A phenylalanine sits in a loop of the target, an SH3 domain-containing protein from Bacilli, and shares the binding site with a hydrophobic strand of leucine, alanine and valine. The binder is a 124-residue nanobody.

Target sequence, possibly one domain of the protein: MQLKVVENHDGEGIFPTFKKGTLVQEPTPCSHYAHWVSVTIDGHSTYISEDYIDGELLNCDYNPTELITKKGEKVQLLLAVYEWALVKNELGAVGWLPFAKLTSCQA

Starting nanobody: ELQLVESGGGLVQAGGSLTVSCAASGRGFSRYFLGWSRQAPGKERELVAGIEVYGFTFYADSVKGRFTISRDNAKNTLYLQMNSLKPEDTAMYYCAAYEPIVRIDKLLDEADYWGQGTQVTVSG

A model of the two together, with the target as the first chain:
């Protein structure tokens, strides 16, 4: 599934992959995205969907790194989690983008 | 805990139009990623269209420009508008719902809920 970027995305830093079973601390509701929370994982401040959390622990491996992209870039859609897409660019880099910055490639 | 029932299938001539619907019962319709798939006799099921929670839509190449997926969260209903129908569009059409996290390359394998399907037959 190929999509096109319609707005530049600067993204936030590079995060490690957090392993299943890592403690998720200090969840705080996100005002912009109803199913996402602000958290601390392994000393890193980031965002996560509540669907990744079982009790206080990650239920799978998670890397919150956002993809830095420019308008007009093509990306492959890998995951959809509410308002956010996990995508892969033409160079093989993987990261998150909001669906609001993406469009379908038209025929 | 989500039940899906398709309706609106039928016989239509090539070049014609048809809308199929998928009524959902249960709770949380608005939080699901939704999709349409189809299966023709003797063929594998294939993805037709999807719509995510935000309302972003995407289509298989074979239906782009002809089919439109939409959702009405107030009515718990998913739609597929099919225009410029071809005999190759003849199939059983199934709706599907997906709980987050949704893996796009696994949409045919990992639907959490499926409907029973509605038959679309395109003659001529």
């Amino acid at each position: 599934m190929q999509l096109k970027v319609v707005e530049n995305h600067d993204g936030e830093g590079i995060f490690p992959t957090f392993k299943k079973g890592t403690l998720v601390q200090e969840p705080t509701p996100c005002s912009h995205y109803a199913h996402w929370v602000s958290v601390t994982i392994d000393g890193h401040s980031t965002y996560i969907s509540e669907d990744y959390i079982d009790g206080e622990l990650l239920n799978c491996d998670y890397n919150p790194t956002e993809l830095i992209t420019k308008k007009g870039e093509k990306v492959q859609l890998l995951l959809a989690v509410y308002e956010w897409a996990l995508v892969k660019n033409e160079l093989g880099a993987v990261g998150w983008l909001p669906f609001a910055k993406l469009t379908s490639c038209q025929a | 805990e989500l039940q899906l029932v398709e309706s609106g299938g039928g016989l239509v001539q090539a070049g014609g139009s048809l809308t199929v619907s998928c009524a959902a019962s249960g709770r949380g319709f608005s939080r699901y990623f939704l999709g349409w798939s189809r299966q023709a006799p003797g063929k594998e099921r294939e993805l037709v269209a999807g719509i995510e929670v935000y309302g972003f839509t995407f289509y298989a190449d074979s239906v782009k420009g002809r089919f439109t997926i939409s959702r009405d969260n107030a009515k718990n209903t998913l739609y597929l508008q099919m225009n410029s129908l071809k005999p190759e569009d003849t199939a059983m059409y199934y709706c599907a719902a997906y709980e987050p996290i949704v893996r796009i390359d696994k949409l045919l394998d990992e639907a959490d809920y499926w409907g029973q399907g509605t038959q679309v037959t395109v003659s001529g």

All structures and binding effects described here come from computation rather than experiment. Numbering is sequential along each chain and follows no antibody scheme.

The nanobody's CDR2 gathers around that phenylalanine, target Phe99, while CDR3 lies along the target strand from Leu77 to Val81. Each mutant carries one edit to the working design, the best nanobody so far, which at first is the starting sequence.

The mutant I101L is predicted to bind far more weakly. In CDR3, Ile101 rests against target Tyr52, Leu79 and Val81, whereas the leucine version cannot be placed reliably on the target. The two side chains differ only in branching, so shape seems to matter here as well as hydrophobicity.

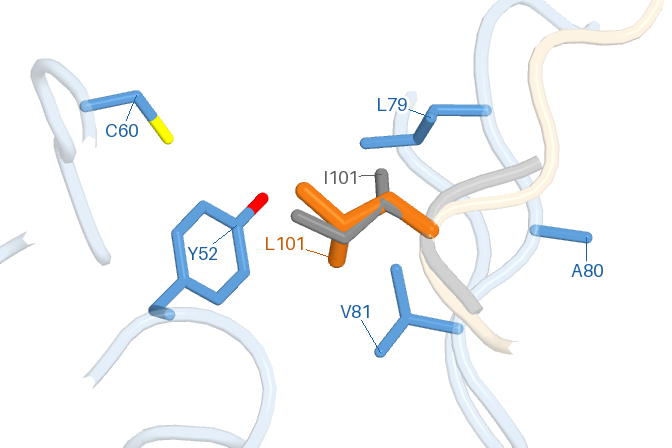
I101L near target Tyr52, Leu79 and Val81, with the old side chain gray, the new one orange and target residues blue. Each close-up shows one of several predicted models, with close polar atoms joined by dashes; some don't hold up in repeat predictions, and the text doesn't count them.

R31W, in CDR1, makes a much poorer predicted binder. Arg31 only grazes target His35 and Tyr82, yet no convincing complex forms with tryptophan. Such light contacts do not explain so large a loss.

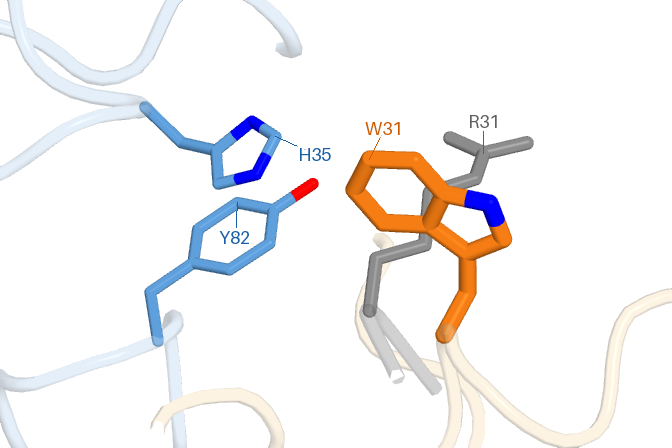
R31W beside target His35 and Tyr82.

With I101W, the modelled interface deteriorates sharply. Isoleucine's packing on target Tyr52, Leu79 and Val81 gives way to an uncertain binding position. The indole ring is probably a poor match for a space that suits a compact, branched side chain.

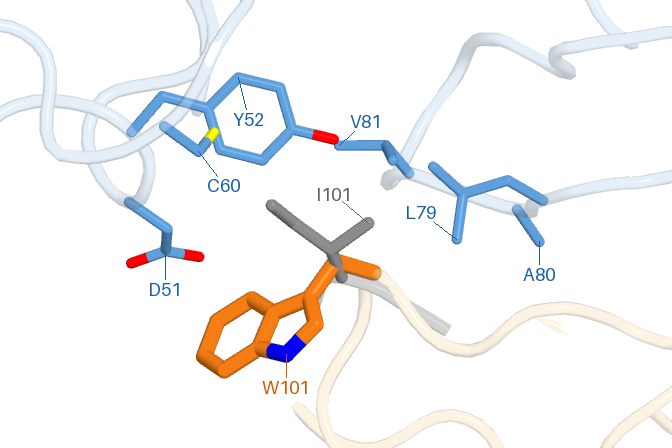
I101W among target Asp51, Tyr52, Leu79 and Val81.

Predicted binding is far weaker for V102F. This CDR3 valine packs against target Ala80 and pairs with it through a backbone hydrogen bond. Phenylalanine has the same backbone but yields no dependable complex, perhaps because its ring keeps the chains too far apart.

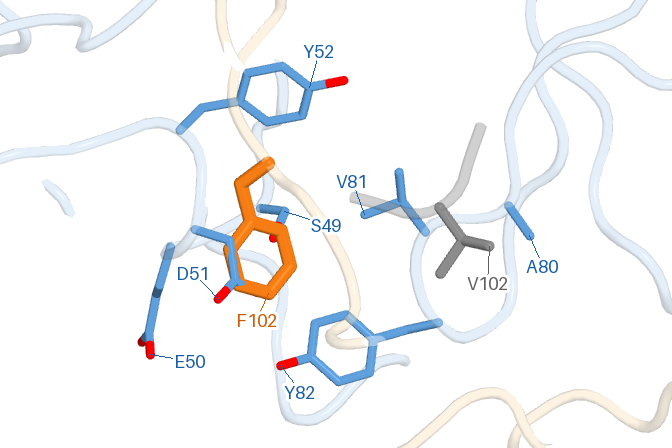
V102F laid onto the working design's pose, near target Asp51, Ala80 and Tyr82.

F58Y, in CDR2, is a much poorer predicted binder. Phe58 lies against target Met1, and adding a hydroxyl leaves the nanobody's placement in doubt. A polar tip may be unwelcome beside methionine's nonpolar side chain.

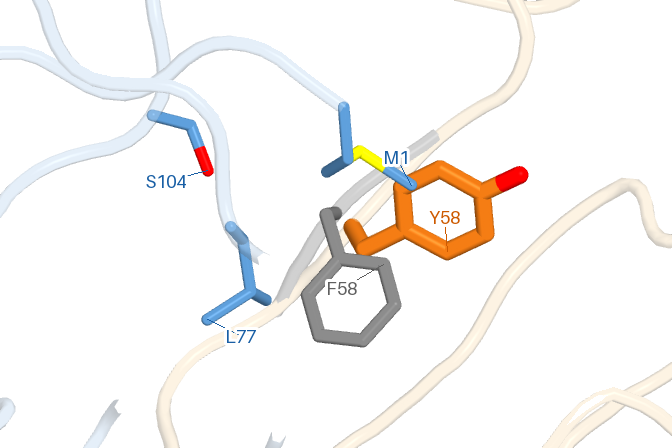
F58Y superimposed on the working design's pose, with target Met1, Leu77 and Ser104.

The CDR3 edit R103I greatly weakens predicted binding. Arg103 leans on target Leu79, as arginine can through its hydrocarbon stem, but isoleucine gives no trustworthy arrangement. A hydrophobic neighbour does not guarantee that a more hydrophobic residue will fit.

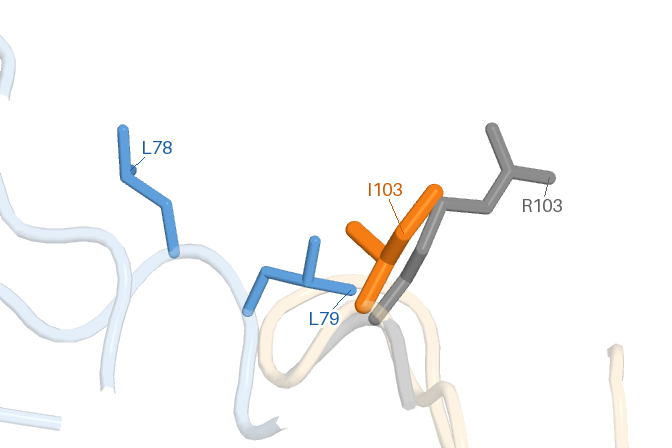
R103I next to target Leu78 and Leu79.

The modelled interface deteriorates badly with F33R. Phe33 of CDR1 covers target Ala80, and the arginine mutant finds no settled position. A likely cause is the cost of putting a charge against a methyl group, which offers it no partner.

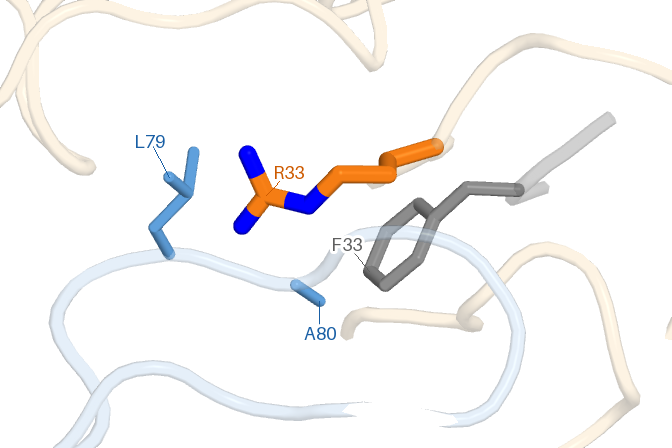
F33R with target Leu79 and Ala80.

Y54M is predicted to bind much more weakly. In CDR2, Tyr54 spreads across target Glu83, Phe99 and Ala100; with methionine, the complex is too uncertain to interpret. A flexible chain may be a poor substitute for a flat ring on this patch.

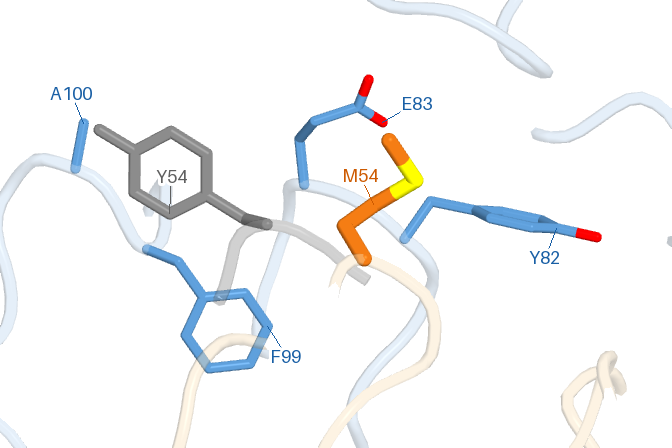
Y54M near target Glu83, Phe99 and Ala100.

F58V gives a poorer predicted binder. Valine keeps the contact with target Met1, while binder Phe56 loses its packing on target Ser104 and binder Tyr54 gains a hydrogen bond to target Glu83. Together with F58Y, this suggests that position 58 prefers a side chain both large and wholly nonpolar.

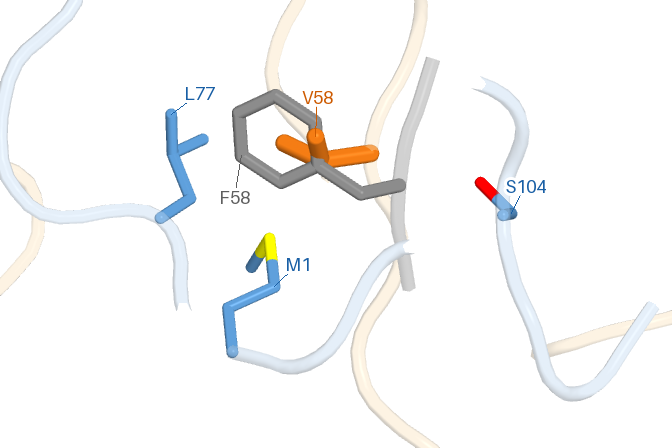
F58V alongside target Met1, Leu77 and Ser104.

With T57S, in CDR2, the modelled interface improves. Thr57 makes a backbone hydrogen bond to target Ser104, which serine merely brushes. Binder Phe56 also loses contact with that residue, but binder Phe58 now reaches target Leu77. Removing a methyl group may let the loop settle toward the hydrophobic strand. T57S joins the working design.

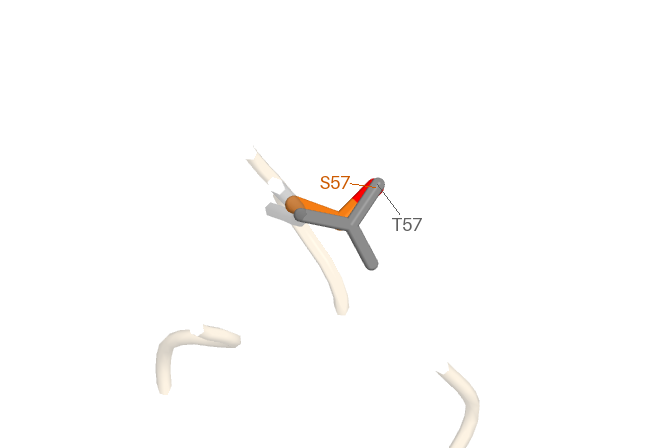
T57S, with no target residue close enough to be drawn.

R31P, made on this new background, is predicted to bind far more weakly. Arg31 now packs against target His35, and the proline mutant has no reliable fit. Since tryptophan also fares badly, arginine's flexible reach or its charge may be what counts.

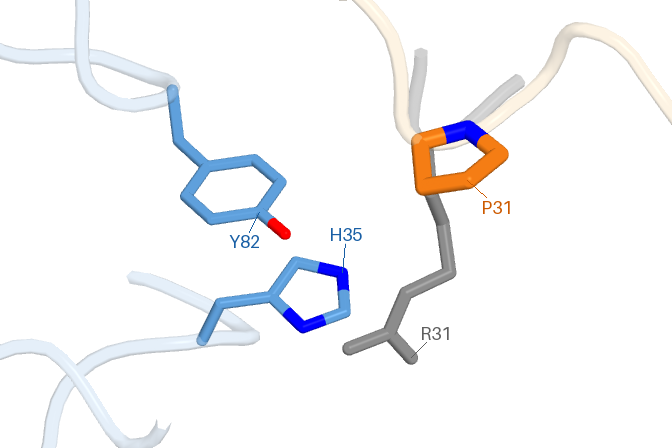
R31P near target His35 and Tyr82.

The CDR2 mutant E52T is a better predicted binder. Threonine touches target Phe99 as glutamate does, and binder Tyr54 adds packing against target Tyr82. A small, neutral residue plausibly suits the aromatic surface better than a carboxylate, especially with target Glu83 nearby. E52T is carried forward with T57S.

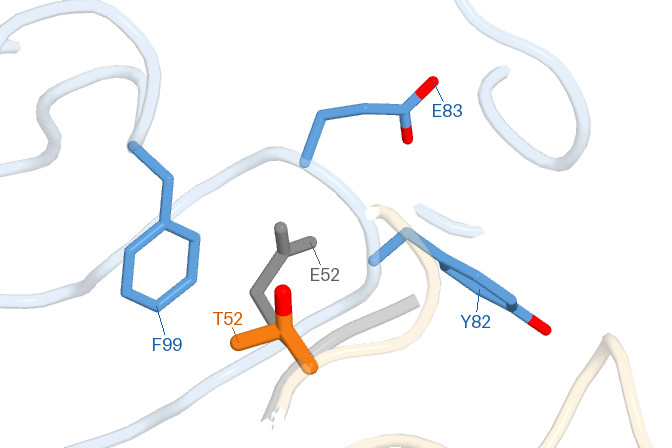
E52T with target Tyr82, Glu83 and Phe99.

I104F makes the modelled interface deteriorate severely. Ile104 of CDR3 lies over target Leu77, Leu78 and Leu79, its backbone hydrogen-bonded to that of Leu78. Phenylalanine retains all this and reaches target Ala80, but binder Tyr54 parts from target Tyr82, and binder Phe58 from target Leu77. Extra bulk in one loop appears to unseat the other.

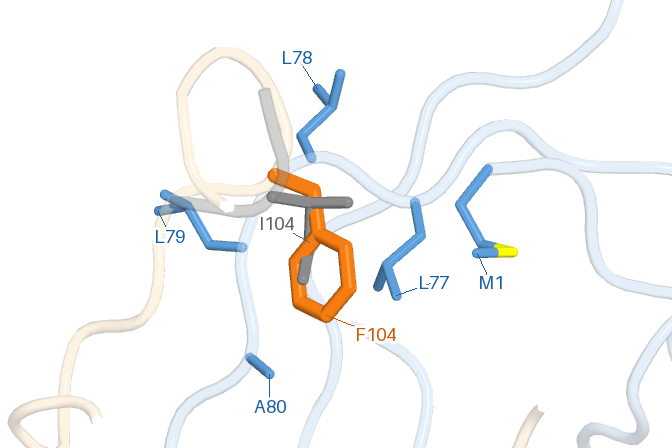
I104F beside target Met1 and the strand from Leu77 to Ala80.

I101Y yields a far poorer predicted binder. In the working design, Ile101 meets target Asp51, Tyr52 and Val81, and tyrosine gives up Tyr52. Elsewhere, binder Ile104 loses target Leu79, and binder Lys64 loses its hydrogen bond to the backbone of target Cys105. Binder Pro100 trades packing on target Asp51 for a backbone hydrogen bond with target Tyr82, and binder Phe56 regains target Ser104, but these gains do not compensate. As with leucine and tryptophan, the missing ingredient seems to be isoleucine's shape.

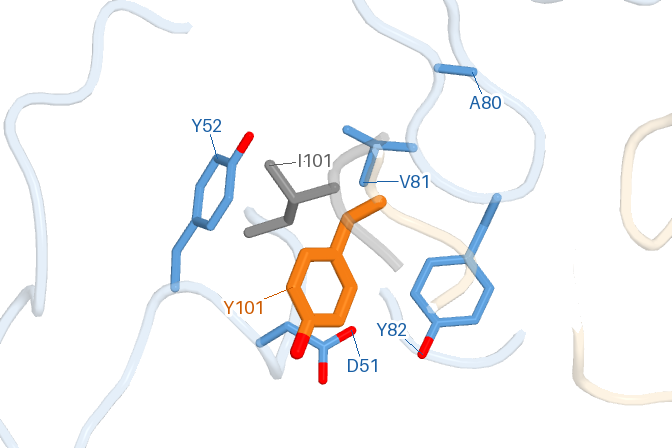
I101Y among target Asp51, Tyr52, Val81 and Tyr82.

V53S is predicted to bind more tightly. Valine and serine alike only skim target Tyr82 from this CDR2 position. Binder Phe56 recovers its packing on target Ser104, although the hydrogen bond from framework Lys64 to target Cys105 disappears. The benefit may be indirect, with a smaller, polar residue letting the loop adjust. The working design takes on V53S.

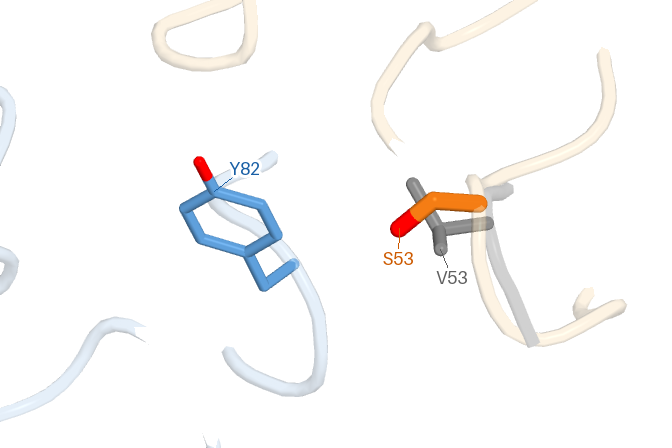
V53S next to target Tyr82.

Predicted binding weakens with F56Y. Phe56 of CDR2 nestles among target Leu3, Phe99, Leu102, Thr103 and Ser104. Tyrosine hydrogen-bonds to the target backbone at Thr103 and Ser104 but no longer packs against Leu3 or Ser104. The new bonds apparently fail to repay the lost packing and the cost of stripping water from the hydroxyl.

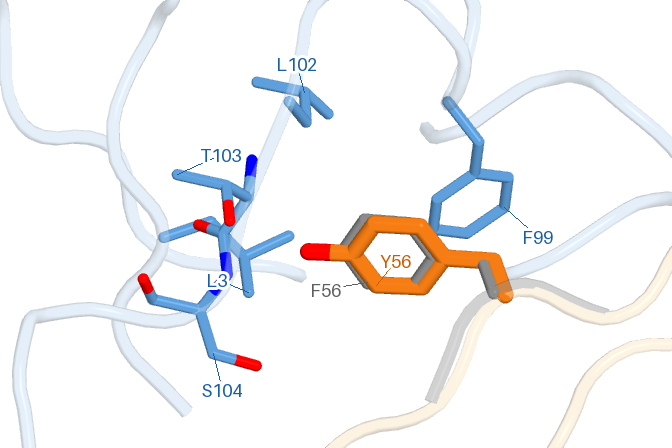
F56Y among target Leu3, Phe99, Leu102, Thr103 and Ser104.

R103Y leaves predicted binding about the same. Tyrosine rests on target Leu79 just as arginine does, so the charge seems dispensable. Neither residue branches at the beta carbon, which may explain why both are tolerated where isoleucine is not. The working design keeps Arg103.

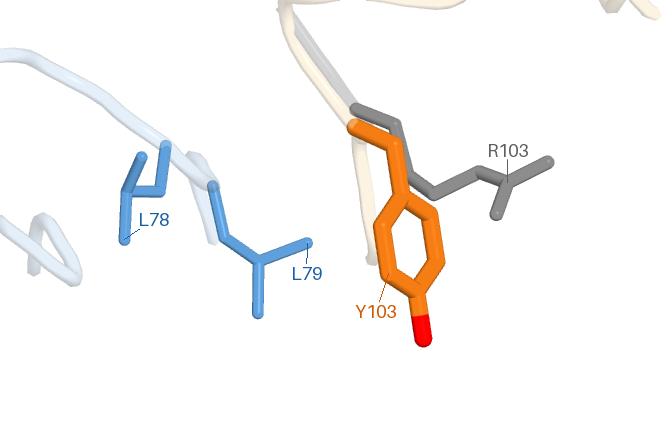
R103Y beside target Leu78 and Leu79.

The best design overall is E52T/V53S/T57S, a far better predicted binder than the start, with a confidently modelled interface.

Final sequence: ELQLVESGGGLVQAGGSLTVSCAASGRGFSRYFLGWSRQAPGKERELVAGITSYGFSFYADSVKGRFTISRDNAKNTLYLQMNSLKPEDTAMYYCAAYEPIVRIDKLLDEADYWGQGTQVTVSG

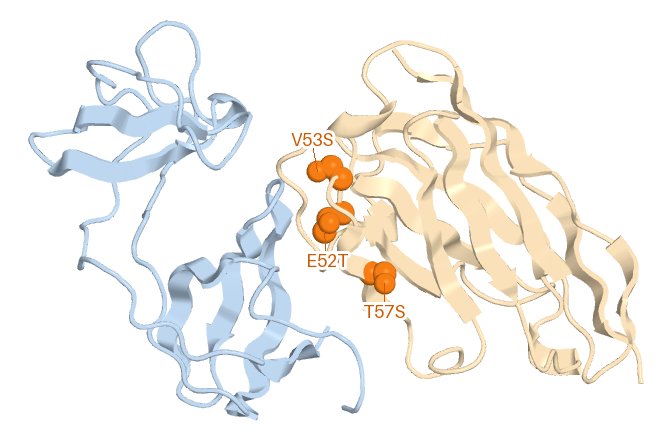
The whole final complex, with the target pale blue, the nanobody pale orange and the side chains of E52T/V53S/T57S as orange spheres.

Against this target, the predictions favor a CDR3 that fits the hydrophobic strand closely. Binder Val102 and Ile104 pair with the backbone of target Ala80 and Leu78, respectively, and binder Ile101 packs between the strand and the target's helical Asp51 and Tyr52. These binder positions do best with their beta-branched aliphatic residues, while position 103 accepts arginine or tyrosine. In CDR1, the preference is for Phe33 over target Ala80 and for Arg31, which in the final model packs against target His35, forms a salt bridge with target Asp51 and hydrogen-bonds to target Tyr82.

In CDR2, the predictions favor aromatic rings interspersed with small, neutral, polar residues. Tyr54 lies on target Tyr82 and Glu83, Phe56 in the patch around target Phe99, and Phe58 on target Met1, accompanied by binder Thr52, Ser53 and Ser57. The computed results argue against hydroxyls on binder Phe56 or Phe58, aromatic bulk at positions 101, 102 and 104, a positive charge at 33, and even the conservative exchange of Ile101 for leucine.